Designing a minibinder for a hemerythrin-like protein

The target is a hemerythrin-like domain-containing protein from Pseudomonadota. Its binding site is a helical surface where leucines and alanines lie among charged and polar side chains, many of them basic.

Target sequence: MLRALEDRINRIEAAISAGEALINGPLPTGAELAKRALEAGLMVGAYQLHVQREFFDRYATHPDPEVRDTAEALRRECSALRGQLHGSVRKTAAEAPDPNHFARTARLYNAAFRSHFGKVRALVARVEGQPG

Starting binder: SDSEILKVFLADLIIYLEFIGSDTDDEELKKLIEKLIEKVKEMLRKIKEGSVDDEELREFLKVLKELKKKVDPLSPSLSFIIQELIDIIELELA

Predicted complex (target, then binder):
């Protein structure tokens, strides 16, 4: 369970890093950009399904109210980021992207997801990990 | 809800499959993609109607595993996406 979560986050972060490398060079064709955006959306969507079922749903009934409240806040943050990404990905798939706009948008989403994953890791480590 | 998140995932998957299906020159891969689109659309429709049970999910899972085997040598990236869907369906059955 924890290993599967770490593997999913690591896979998304690797895709983020690979995408950032592409943004720093000549951008791929519009078709390749659209394909990558759709794949990113699917990876995040799969992550959302797993983290919701395996962690946030369980944490919703945790005895510690701080765990319950933090999990609910992270659930809402994940849903908001996924919704924003979903809209951006569908637009990219429907239209030839402006490369500079695509790069700026990708950097913003990448930063937001890295920050989100840090918070998720921290909560899961607090609940599932053991100090001393 | 988990049902709404799954519906959105399947809808996005259909868009992706249609995109790569129109983009590929490999006729064998295109036929596999078309079959996958048909099966995903059927499953999404049943989920929207509330008419999916565990037997239907298991049948879908079997079809996905068969398709993944055929896709593996043709498109590693699509094979990975099929594996993601397999994992999601297994999560639904757990």
């Amino acid at each position: 369970m924890l290993r599967a979560l770490e593997d999913r986050i690591n896979r998304i972060e690797a895709a983020i890093s690979a995408g950032e490398a592409l943004i720093n060079g000549p951008l791929p064709t519009g078709a390749e950009l659209a394909k990558r955006a759709l794949e990113a959306g699917l990876m995040v969507g799969a992550y959302q399904l797993h983290v919701q079922r395996e962690f946030f749903d369980r944490y919703a009934t945790h005895p510690d109210p701080e765990v319950r409240d933090t999990a609910e806040a992270l659930r809402r943050e994940c849903s908001a980021l996924r919704g924003q990404l979903h809209g951006s990905v569908r637009k990219t798939a429907a239209e030839a992207p402006d490369p500079n706009h695509f790069a700026r948008t990708a950097r913003l989403y990448n930063a937001a997801f890295r920050s989100h994953f840090g918070k998720v890791r921290a909560l899961v480590a607090r609940v599932e990990g053991q100090p001393g | 809800s988990d049902s709404e998140i799954l519906k959105v995932f399947l809808a996005d998957l259909i868009i992706y499959l249609e995109f790569i299906g129109s983009d590929t020159d490999d006729e064998e891969l295109k036929k596999l993609i078309e079959k996958l689109i048909e099966k995903v659309k059927e499953m999404l429709r049943k989920i929207k109607e509330g008419s999916v049970d565990d037997e239907e999910l298991r049948e879908f899972l079997k079809v996905l595993k068969e398709l993944k085997k055929k896709v593996d040598p043709l498109s590693p990236s699509l094979s990975f996406i099929i594996q993601e869907l397999i994992d999601i369906i297994e999560l639904e059955l757990a």

The 94-residue binder meets the site with its first and fourth helices. Each candidate mutates the working design, the best binder so far, and is compared with it. All structures and binding effects here are computed rather than measured, and they may be mistaken.

What does D12H+F19W do? Binder D12 forms salt bridges with target R82 and R90 and a hydrogen bond with H86, while F19 rests against target A31, A34, K35 and L38. The calculation disfavors the pair. H12 keeps the hydrogen bond but loses the bridges, and W19 trades target K35 for V89 and A93. Removing an acid from between arginines is a plausible cost, though either mutation could be responsible.

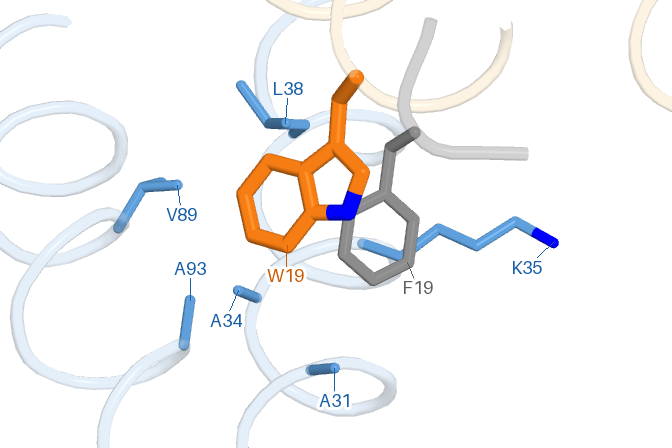
F19W near target A31, A34, K35, L38, V89 and A93, with the old side chain gray, the new one orange and target residues blue. Each close-up shows one of several predicted models, with close polar atoms joined by dashes; only those that persist from model to model count as bonds in the text.

How does D2M+I5V fare? Binder D2 pairs with target R53 but lies near the like-charged D57, and I5 contacts target Q48 and L49. This candidate is predicted to be deleterious. V5 keeps the same partners, and M2 lies against target L49 and R53. The lost salt bridge may outweigh the relief from repulsion.

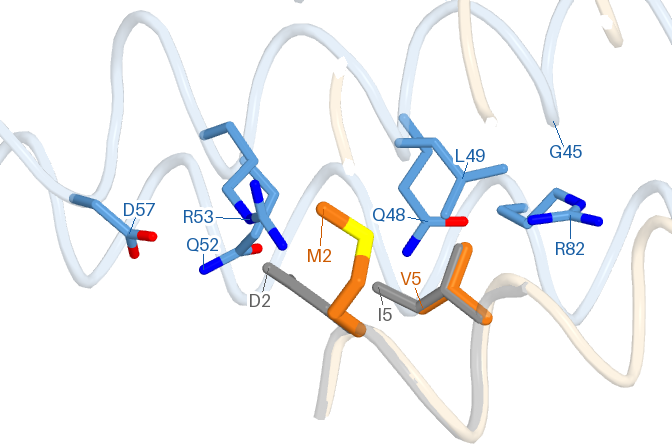
D2M and I5V with target Q48, L49, R53 and D57.

What follows from F9L+I15V+I81L+E84K? Binder F9 covers target L42, G45, A46 and L49, I15 touches target R90, I81 meets target L42, and E84 pairs with target R8. The set is predicted to destabilize the complex severely. V15 still reaches R90, but L9 contacts only target G41 and L42, L81 merely grazes the surface, and K84 cannot pair with arginine. Poorer hydrophobic coverage and the charge reversal may both contribute.

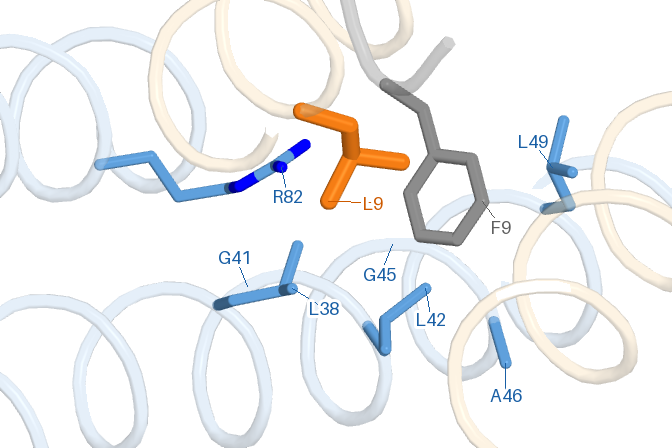
F9L with target G41, L42, G45, A46 and L49.

Does I5V+A11G make a difference? Binder I5 touches target Q48 and L49, whereas A11 has no lasting partner. The predicted effect is neutral. V5 retains its neighbors and G11 stays clear of the target. Valine seems adequate here, hinting that D2M caused the earlier penalty.

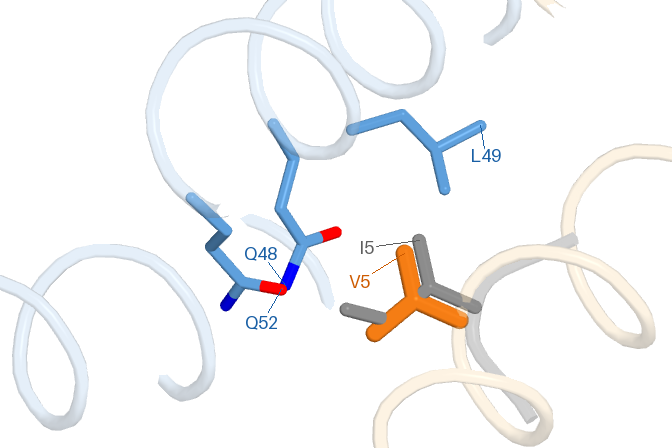
I5V beside target Q48, L49 and Q52.

What happens with I5L+Y16P? Binder I5 sits against target Q48 and L49, while Y16 lies across target L38, E39 and L42 and hydrogen-bonds to E39. The calculation strongly disfavors this candidate. No reliable binding arrangement emerges, so its contacts are unknown. Proline lacks the backbone hydrogen a helix needs and probably disturbs the first helix, besides removing the ring.

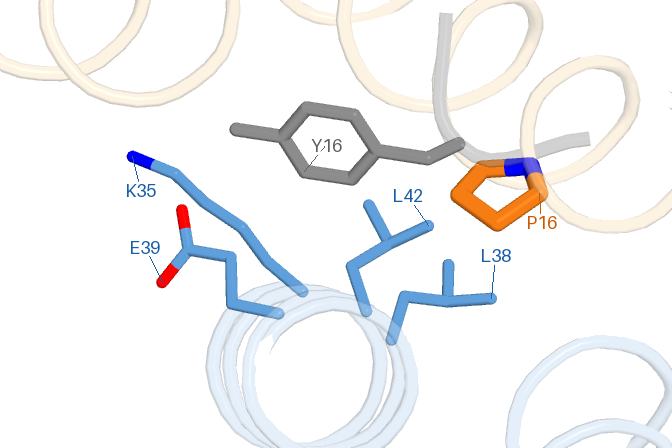
Y16P laid onto the earlier design's pose, near target K35, L38, E39 and L42.

And Y16R+I20V? Binder Y16 spans target L38, E39 and L42, and I20 touches target K35. The prediction is strongly deleterious. R16 keeps those neighbors and forms a salt bridge with E39, but brings positive charge near K35. V20 loses steady contact, and binder I81 leaves target L42. The new bridge apparently cannot offset the repulsion and looser fit.

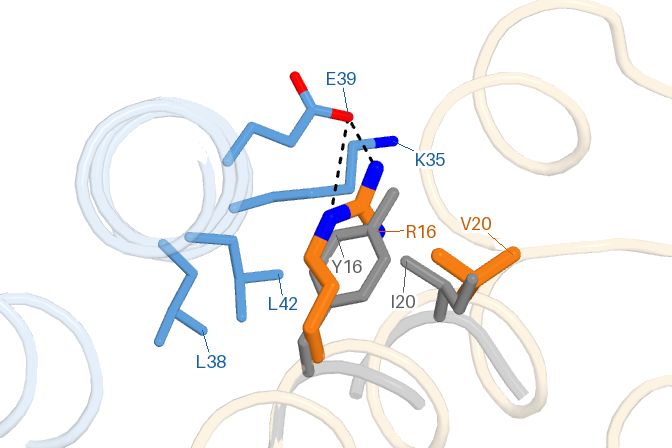
Y16R and I20V with target K35, L38, E39 and L42.

What is the effect of D2L+F9V+Y16W+E92D? Binder D2 and E92 pair with target R53, F9 covers the target from L42 to L49, and Y16 hydrogen-bonds to target E39. Substantial destabilization is predicted. D92 keeps its bridge, while L2 makes only uncharged contacts, with target L49, Q52 and R53. V9 reaches just G45, and W16 meets target K35, L38 and L42 without bonding to E39. Binder D23 gains a bridge to K35, but D12 loses its bridge to target R82. These losses probably add up.

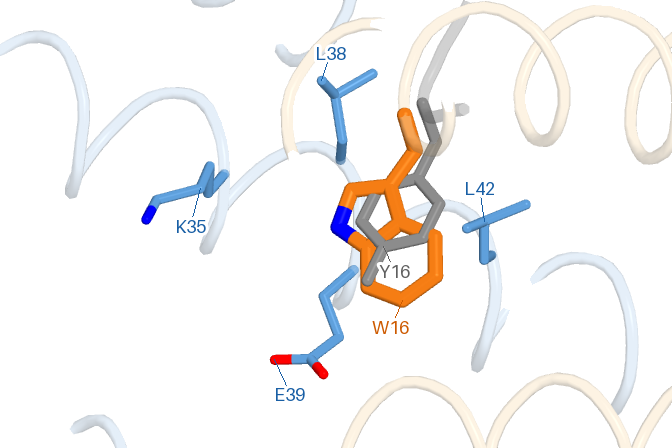
Y16W against target K35, L38, E39 and L42.

Where does D2M+I5V+V8D+L64S lead? Binder D2 bridges to target R53, I5 contacts target Q48 and L49, V8 touches target H86, and L64, in the third helix, has no steady target contact. The combination is predicted to be beneficial and becomes the working design. M2 lies along target Q48, L49 and Q52, and V5 meets target L49 and R82. D8 stays against H86 and takes over the R82 bridge from binder D12, while F9 slips off target G45 and A46. Since D2M+I5V alone was disfavored, adding V8D+L64S makes the difference. An acid beside R82 is an appealing explanation, but S64, though it makes no target contact, cannot be excluded.

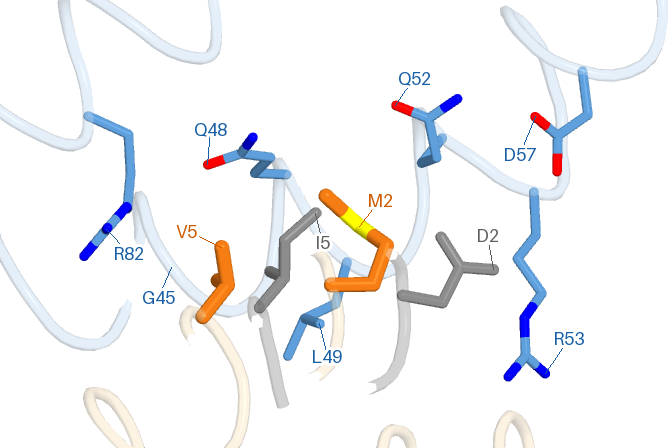
D2M and I5V among target Q48, L49, Q52, R53 and R82.

What comes of D8E+D12Y+F19W+E84L? Binder D8 pairs with target R82, and D12 bonds to target H86 and R90. F19 now contacts target A34 and L38, and E84 only skims the surface. The calculation disfavors the set by a wide margin. E8 keeps its bridge, Y12 meets target L42, H86 and V89, and L84 meets target M43 and A46. However, the R90 bridge disappears, binder I15 also leaves R90, and W19 touches only target A31. The larger rings may fit poorly, and the lost charge may matter too.

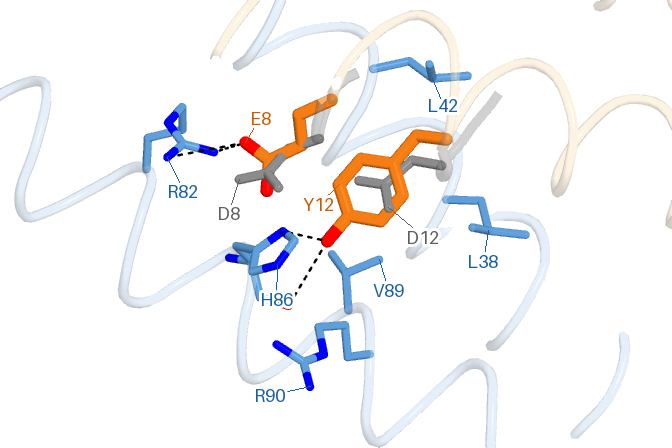
D12Y and D8E with target L42, R82, H86, V89 and R90.

How is V5I+F9S+I15L+L91G judged? Binder V5 touches target L49 and R82, F9 meets target L42, I15 contacts target L38 and R90, and L91 lies against target L49, H50 and R53. These mutations are predicted to destabilize the complex. I5 adds target G45 and Q48, but S9 scarcely reaches L42, L15 loses R90, and G91 retains only a backbone hydrogen bond to R53. Stripping away large hydrophobic side chains is the likely cost.

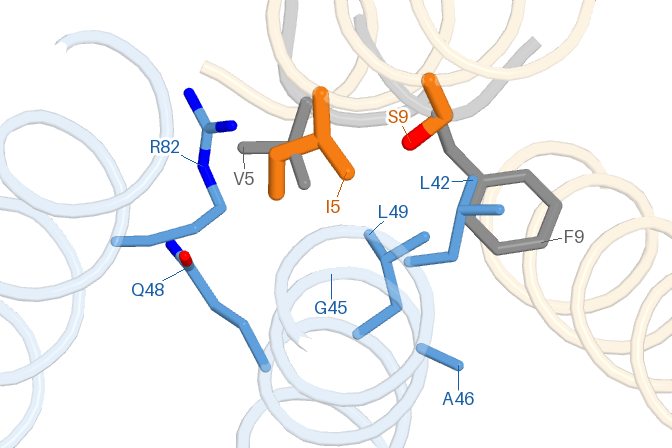
V5I and F9S near target L42, G45, Q48, L49 and R82.

What about D8V+I15V? Binder D8 pairs with target R82 and touches H86, while I15 contacts target L38 and R90. The calculation shows no clear preference. V8 only brushes its neighbors and V15 keeps just R90, but binder F9 returns to target G45 and A46. That recovery may compensate, and the D8 bridge looks dispensable in this setting.

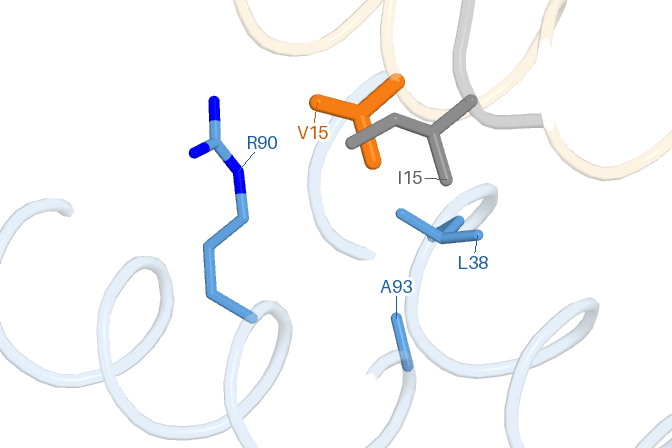
I15V with target L38, R90 and A93.

How does the complex respond to Y16D+E92Q? Binder Y16 lies over target K35, L38, E39 and L42, hydrogen-bonding to E39, and E92 pairs with target R53. The pair is predicted to be highly deleterious. D16 keeps only L38 and L42, Q92 hardly contacts R53, and binder D12 loses its bridge to target R90. A short acid probably suits neither the leucines nor the nearby glutamate.

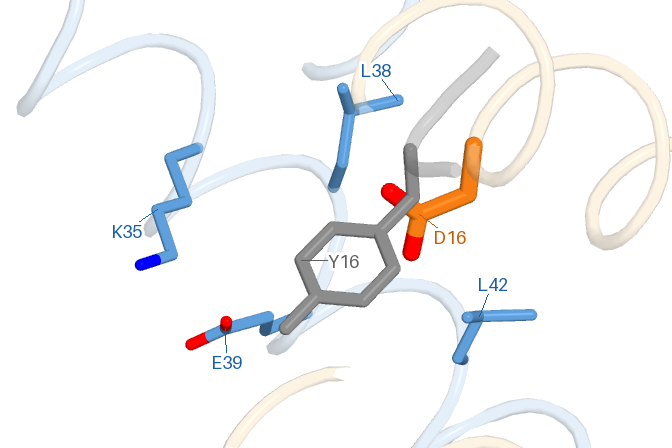
Y16D near target K35, L38, E39 and L42.

What does F19L+I88A change? Binder F19 contacts target A34 and L38, and I88 contacts target A46 and L49. The result is predicted to be neutral. L19 keeps A34, A88 just grazes L49, and binder E84 gains contact with A46. Neither large side chain appears essential.

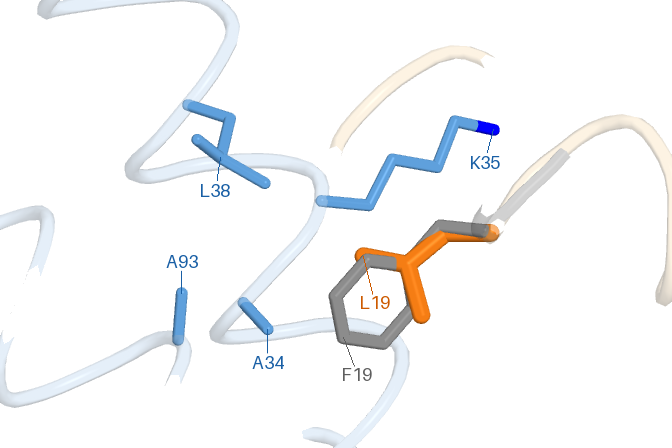
F19L near target A34, K35, L38 and A93.

How does V5S+D12N compare? Binder V5 touches target L49 and R82, and D12 bonds to target H86 and R90. The candidate is disfavored by the calculation. S5 keeps only L49, while N12 preserves the H86 hydrogen bond but loses the R90 bridge. Asparagine resembles aspartate in shape, so charge may be what matters, although binder M2 and L6 also lose contacts.

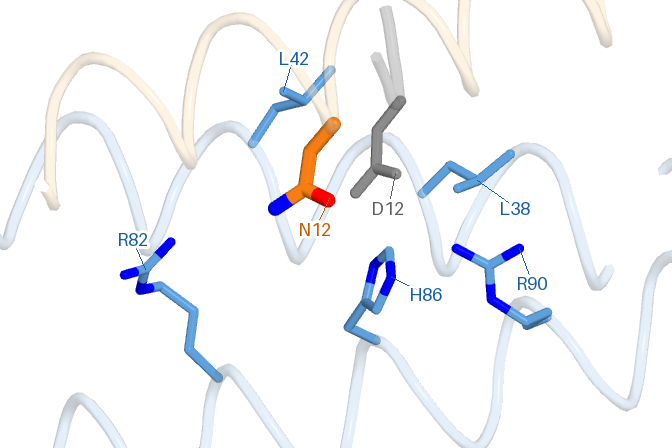
D12N with target R82, H86 and R90.

What results from A11L+Y16K? Binder A11 only brushes target R90, and Y16 covers target K35, L38, E39 and L42. The complex is predicted to be greatly destabilized. L11 adds no firm contact. K16 touches L42 and hydrogen-bonds to the backbone of K35, but leaves L38 and E39, and binder D12 loses its R90 bridge. A flexible, charged chain seems a poor substitute for the ring.

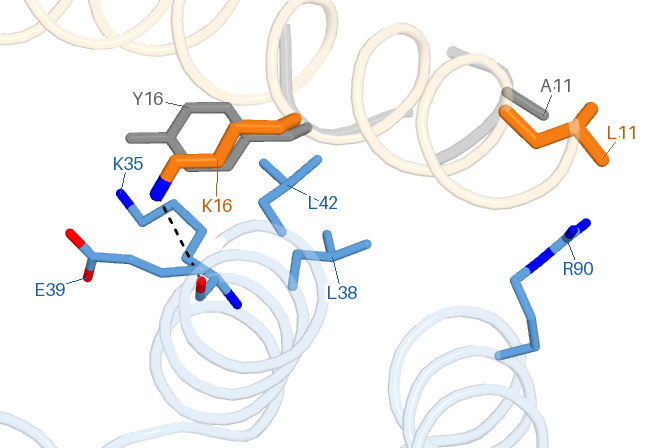
Y16K and A11L with target K35, L38, E39, L42 and R90.

What does S75N+E92Q bring? Binder S75 lies in a loop without steady target contact, and E92 pairs with target R53. The calculation favors this pair, which becomes the working design. Neither new residue holds a target contact, although binder F19 and D23 now engage target K35, the latter through a salt bridge. The contacts at the mutated positions do not explain the gain. E92Q is evidently tolerated here, pointing to Y16D as the main cost in Y16D+E92Q.

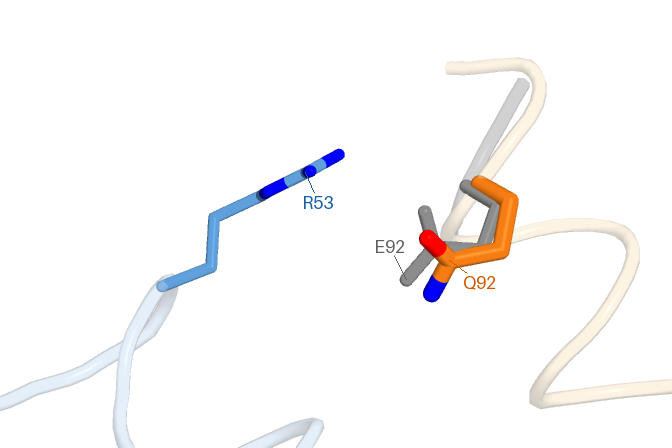
E92Q beside target R53.

The best design overall carries D2M+I5V+V8D+L64S+S75N+E92Q. It is favored over the starting binder, and its interface is predicted with confidence.

Final binder: SMSEVLKDFLADLIIYLEFIGSDTDDEELKKLIEKLIEKVKEMLRKIKEGSVDDEELREFLKVSKELKKKVDPLNPSLSFIIQELIDIIELQLA

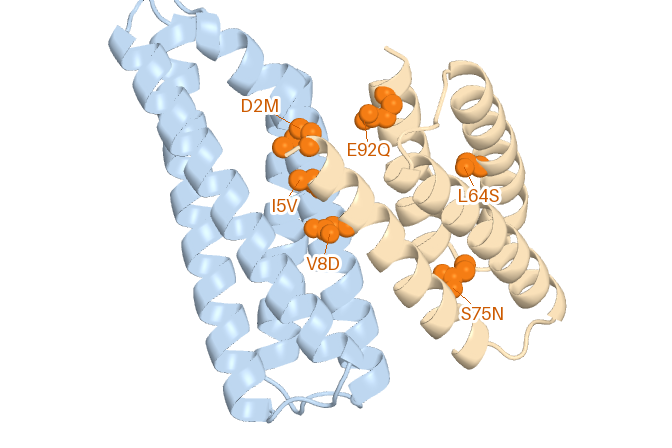
The whole final complex, with the target pale blue, the binder pale orange and side chains that differ from the start as orange spheres.

The predictions most consistently favor tyrosine at binder position 16, where its ring covers target L38 and L42 and its hydroxyl can bond to E39. Every candidate with proline, tryptophan or a charged residue there is heavily disfavored. They also favor aspartate at binder position 12, bonded to target H86 and R90, and phenylalanine at position 9, against target L42. Replacements at these positions always come with other mutations, so the evidence rests on repeated patterns.

Around that core, the favored design sets hydrophobic binder residues M2, V5, L6 and L91 against target L49, and offers acids D8 and D23 to target R82 and K35. Binder positions 15, 19 and 88 appear to accept smaller hydrophobic side chains, and salt bridges to target R53 seem optional. On these predictions, the changes to avoid are replacing Y16, removing the charge of D12 and shrinking F9.